# Side-chain substitutions in a minibinder against a bacterial cytoplasmic protein

The target is a cytoplasmic protein from bacteria, or possibly one domain of it. The binding site spans several strands, a loop and a long helix that carries both nonpolar and charged side chains.

Target sequence: MAQNEQFDFKVDTDNLYREDAITDLKVASIRRMIPVGADGKDDPGRAPVFYGHTQIMTPQGPLPLQAKLAANNLGEAIEAFPKAMEQEMAQMVQQIRKMQEEEQQKKQRDDSRIIVPGR

Starting minibinder, 69 residues: QSFFERIANSQIRFLRRLLRAIAREGGLSKEERERKRKAAIELLRNQAEKFEGVDARASRALRDAADDL

This is the structural model for those sequences.
Amino acid sequence: MAQNEQFDFKVDTDNLYREDAITDLKVASIRRMIPVGADGKDDPGRAPVFYGHTQIMTPQGPLPLQAKLAANNLGEAIEAFPKAMEQEMAQMVQQIRKMQEEEQQKKQRDDSRIIVPGR
Amino acid sequence: QSFFERIANSQIRFLRRLLRAIAREGGLSKEERERKRKAAIELLRNQAEKFEGVDARASRALRDAADDL
């Protein structure tokens, strides 16, 4: 429906952030959103926001994981990253496993068609 | 494309690869195929909710992908 009103291009100067991309070039991608005012200086009245991202390899290719990190600074974000990714992974894997369990039940004879003589 | 949009698109691609792999194994009835479609739709909508206060374009991409299944 209603994209009749195209985008409002006004910048929301009360919601400005400087985005930093921080990575260990291995497992962690952390996005740090540092509040700024319209003059570009840090706004100490608002807390920074941190998001973490990683991916795990599965038989179907990379599965991306993303979560907000409970943190007020980078050190806390780094500390929070592993548990946040583990929790997100557990949720995603659980939903995926439910899909595959139903399919596996239908395919369980893939390998069991071979009748081994009892002796 | 924002950081969050790239993640959402990667999630959509992953799910589509998973569904193709399930379909290629064969032996699915029409009813089984519909149940897996519905499970995939639910997964996409759950992920879209996680982006709703974070990045509206990422959330919309996931909802659009769910509507297209």

All structures and changes in binding described here are computed, not measured. Each variant is compared with the parent sequence, meaning the best design up to that point.

## Phe14→Arg

Phe14→Arg is predicted to weaken binding greatly. In the binder's first helix, Phe14 nestles among the target's Thr58, Gln60, Pro62, Leu63 and Ile96. Burying a charge there is probably costly, though the variant cannot be placed reliably enough to describe its contacts.

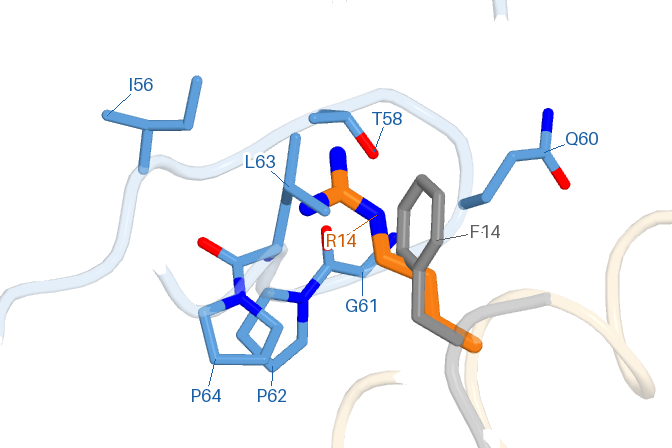
Phe14→Arg overlaid on the parent's pose, with the old side chain gray, the new one orange and target residues, including Thr58, Pro62 and Leu63, blue. Throughout, dashed lines are the polar contacts of just the one model drawn; a bond that most other predictions lack is treated as absent in the text.

## Lys36→Pro

Lys36→Pro scores above the parent sequence and is carried forward. In the second helix, the lysine hydrogen-bonds to the backbone of target Met99 and lies against Glu103, whereas proline rests on target Glu102. Binder Leu19, Gly27 and Leu28 gain contacts with target Met99, Lys106 and Glu102 respectively, while binder Arg17 loses a hydrogen bond to target Pro62. The compact proline may let the neighboring binder loop settle against the target helix.

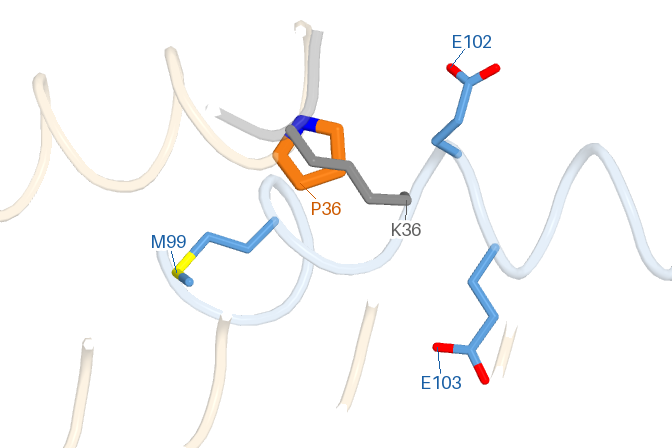
Lys36→Pro beside target Met99, Glu102 and Glu103.

## Phe51→Tyr

Phe51→Tyr leaves predicted binding about the same and is not kept. The second-helix phenylalanine leans on target Gln66, which tyrosine only grazes, so the added hydroxyl appears to offer nothing.

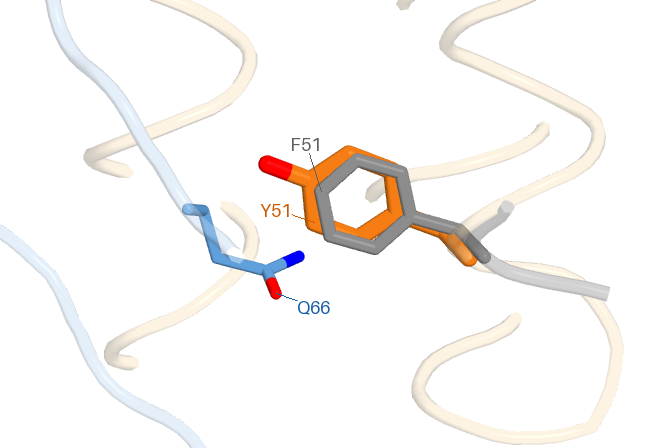
Phe51→Tyr next to target Gln66.

## Leu18→Glu

With Leu18→Glu, the design scores far below its parent. The first-helix leucine fits against target Gln60, Ile96 and Met99. Glutamate gains a hydrogen bond to target Gln100 but loses Ile96, and the binder loop's contacts through Gly27 and Leu28 disappear. The new bond probably cannot repay the cost of putting a carboxylate in a nonpolar patch.

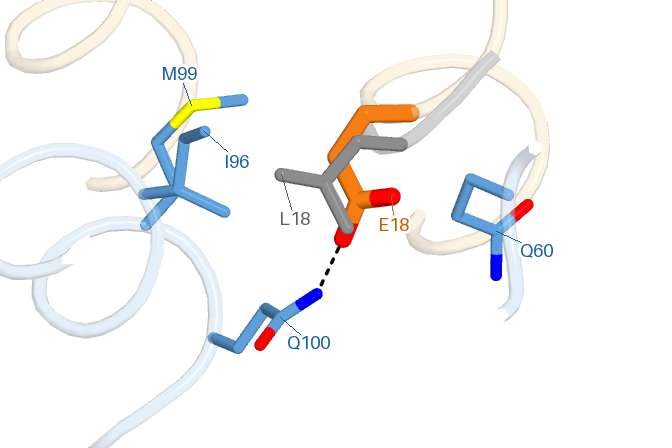
Leu18→Glu among target Gln60, Ile96, Met99 and Gln100.

## Glu25→Gln

Glu25→Gln is predicted to weaken binding. This first-helix glutamate sits near target Glu103, so removing its charge might seem helpful. However, glutamine hardly reaches Glu103, binder Ile22 loses target Met99 and Gln100, and binder Gly27 loses its backbone hydrogen bond to target Lys106. Those losses may outweigh any relief from repulsion.

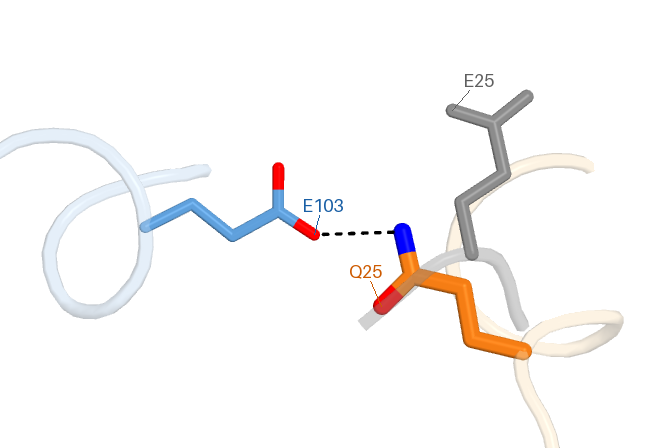
Glu25→Gln near target Glu103.

## Phe3→Tyr

Phe3→Tyr scores about level with the parent sequence, which stays in place. Early in the first helix, phenylalanine contacts target Arg31 and His53 on the strands. Tyrosine retains only Arg31, apparently at little cost.

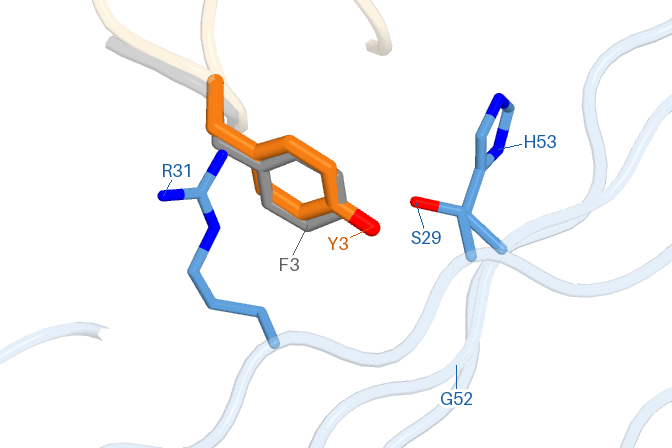
Phe3→Tyr with target Ser29, Arg31 and His53.

## Leu15→Val

Leu15→Val is predicted to strengthen binding and joins Pro36 in the parent sequence. Leucine presses on target Met99 from the first helix, while the shorter valine just brushes it. The contacts do not explain the gain, although a smaller nonpolar side chain might ease crowding.

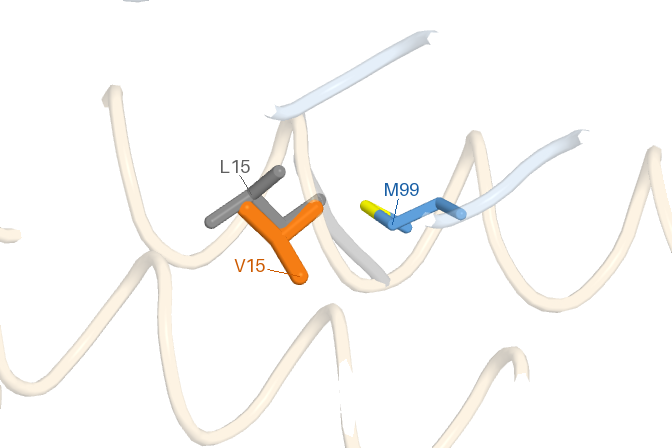
Leu15→Val beside target Met99.

## Leu19→Phe

Leu19→Phe makes little difference to predicted binding and is set aside. The first-helix leucine sits against target Met99, and the larger ring makes only glancing contact, so extra bulk brings no closer fit.

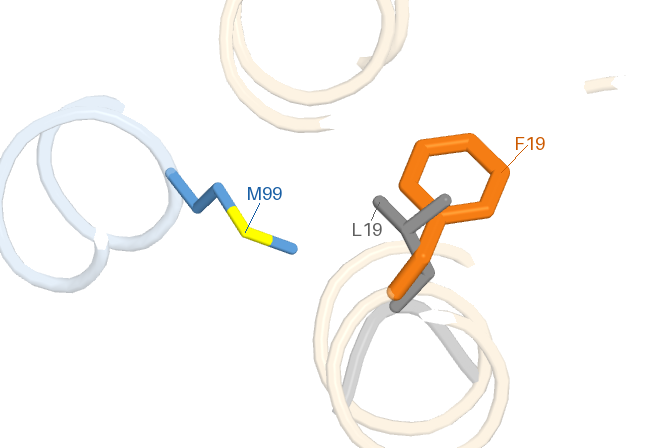
Leu19→Phe near target Met99.

## Arg17→Thr

The Arg17→Thr variant roughly ties with its parent and is not adopted. Arginine reaches from the first helix to hydrogen-bond with the backbone of Gln60 in the target loop. Threonine simply rests against that residue, suggesting the bond is dispensable.

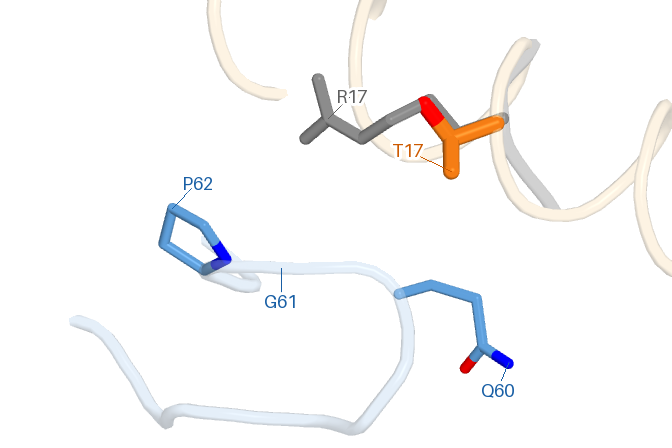
Arg17→Thr alongside target Gln60, Gly61 and Pro62.

## Arg17→Gln

Arg17→Gln also scores about the same, so arginine stays. Glutamine gives up the hydrogen bond and scarcely meets target Gln60. Together with the threonine result, this suggests that position 17 contributes little.

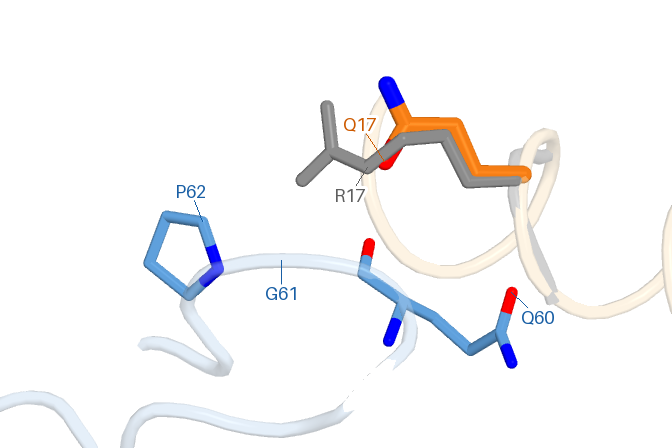
Arg17→Gln alongside target Gln60, Gly61 and Pro62.

## Phe3→Tyr with Val15 present

On the parent sequence containing Val15, Phe3→Tyr again leaves predicted binding essentially unchanged and is not kept. As before, the ring holds on to target Arg31 and loses His53.

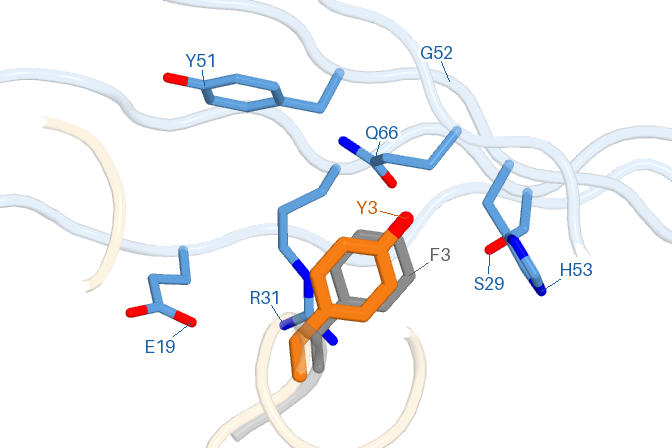
Phe3→Tyr amid target residues including Arg31, Tyr51 and His53.

## Phe51→Tyr with Val15 present

Phe51→Tyr on this same parent scores about even, and phenylalanine remains. Contact with target Gln66 again becomes marginal, which suggests that a close fit there is not critical.

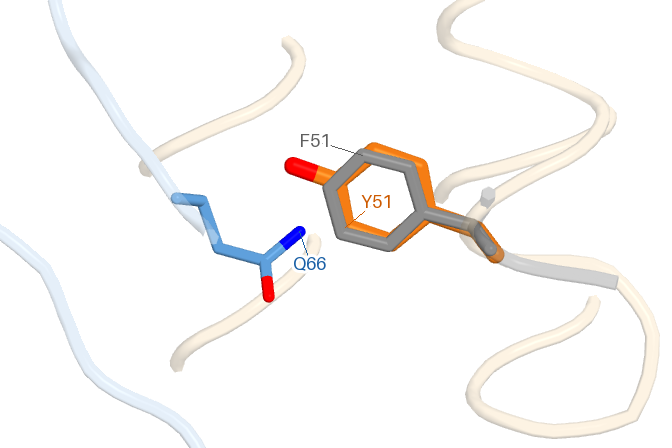
Phe51→Tyr beside target Gln66.

## Ile22→Met

Ile22→Met scores below the parent sequence. Both side chains reach target Met99 and Gln100 from the first helix, so the contacts leave the drop unexplained. One possibility is that flexible methionine costs more to hold in place than branched isoleucine.

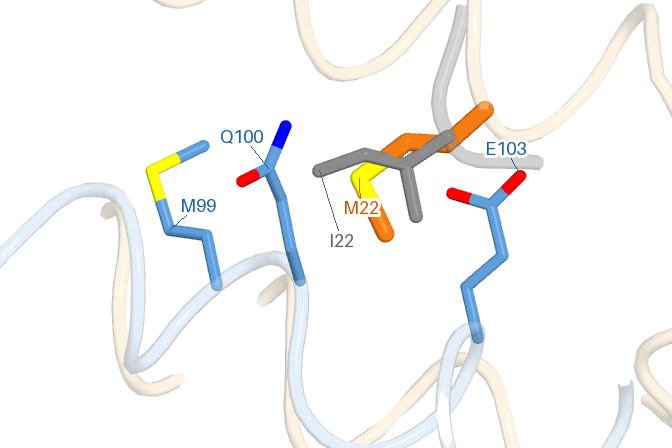
Ile22→Met with target Met99, Gln100 and Glu103.

## Phe3→Gln

Predicted binding weakens with Phe3→Gln. Glutamine stays against target Arg31 and hydrogen-bonds to it and to Ser29, but loses His53. Binder Phe4 and Arg35 gain contacts, while the Gly27 and Leu28 loop contacts vanish. Since tyrosine also loses target His53 without penalty, the aromatic ring itself is probably what matters, perhaps by offering a flat face to the arginine.

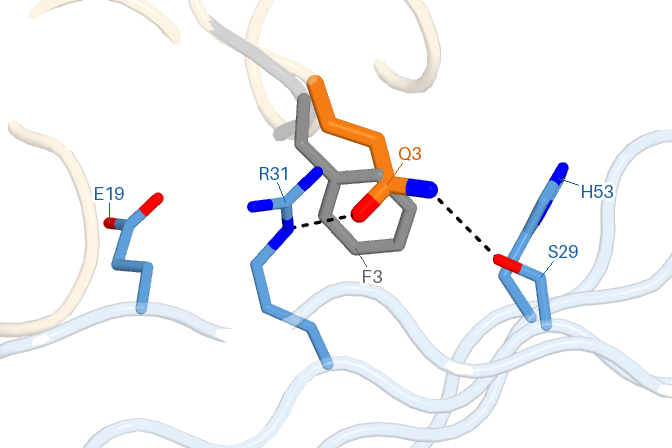
Phe3→Gln among target Glu19, Ser29, Arg31 and His53.

## Glu42→Ile

Glu42→Ile has no clear effect on predicted binding and is not carried forward. The second-helix glutamate forms a salt bridge with target Lys98, whereas isoleucine finds no lasting partner. Such bridges often add little because water solvates the separate charges well.

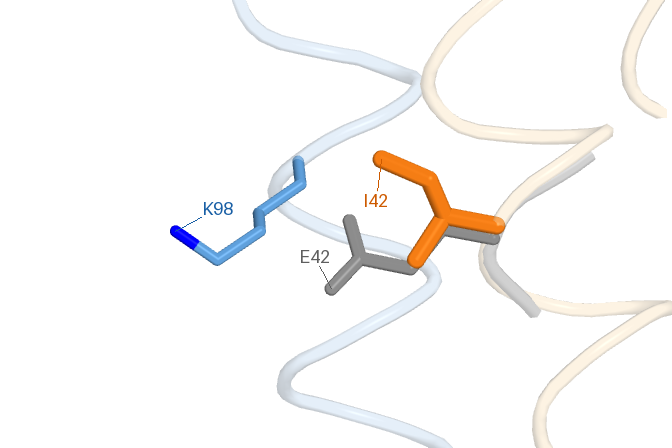
Glu42→Ile near target Lys98.

## Glu32→Val

Glu32→Val is predicted to weaken binding. In the second helix, glutamate forms a salt bridge with target Lys106 and lies against Glu102 despite their like charges. Valine keeps neither contact, and binder Gly27, Leu28 and Pro36 lose their hold on the same target residues. This bridge may help position the whole region.

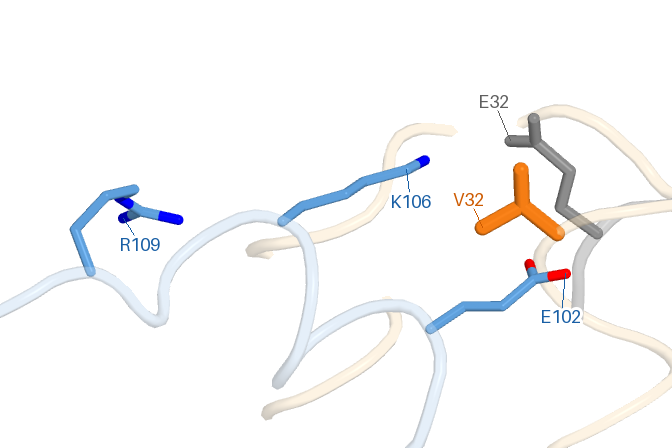
Glu32→Val with target Glu102, Lys106 and Arg109.

## Val15→Glu

Val15→Glu scores far below the parent sequence. Valine only skims target Met99, and the glutamate variant yields no trustworthy model of the complex. Since leucine and valine are both accommodated, the position probably needs a nonpolar residue, perhaps partly for the binder's own fold.

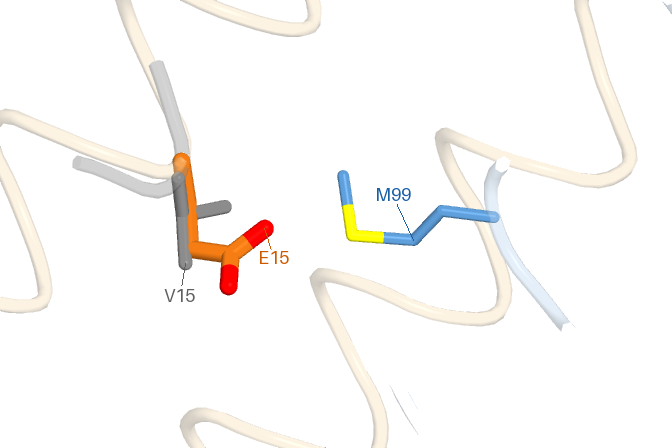
Val15→Glu overlaid on the parent's pose, beside target Met99.

## The resulting design

The best design combines Lys36→Pro and Leu15→Val, and it is predicted to bind far better than the starting sequence, with a confidently modelled interface.

Final sequence: QSFFERIANSQIRFVRRLLRAIAREGGLSKEERERPRKAAIELLRNQAEKFEGVDARASRALRDAADDL

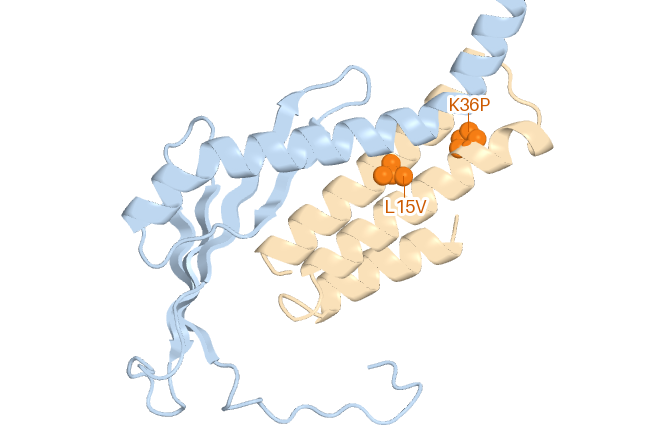
The final complex, with the target pale blue, the binder pale orange and the substituted side chains, Val15 and Pro36, as orange spheres.

## What this target wants from a binder

The predictions favor a nonpolar face on the binder's first helix. Phe14 and Leu18 carry its center, against target Leu63, Ile96 and Met99. Nearby, valine is preferred to leucine at binder position 15, and isoleucine to methionine at 22. Position 3 favors an aromatic ring, either phenylalanine or tyrosine, against target Arg31.

At the charged end of the target helix, the models favor binder Pro36, Glu25 and Glu32, a combination that keeps the binder loop against target Glu102 and Lys106. Binder positions 17, 19, 42 and 51 tolerate the substitutions tried but gain nothing from them.

The main thing to avoid is charge at binder positions 14, 15 and 18, where the largest predicted losses occur. Removing Glu25 or Glu32 merely because a target glutamate lies close by is also disfavored, as is trading nonpolar packing at positions 3 or 18 for hydrogen bonds.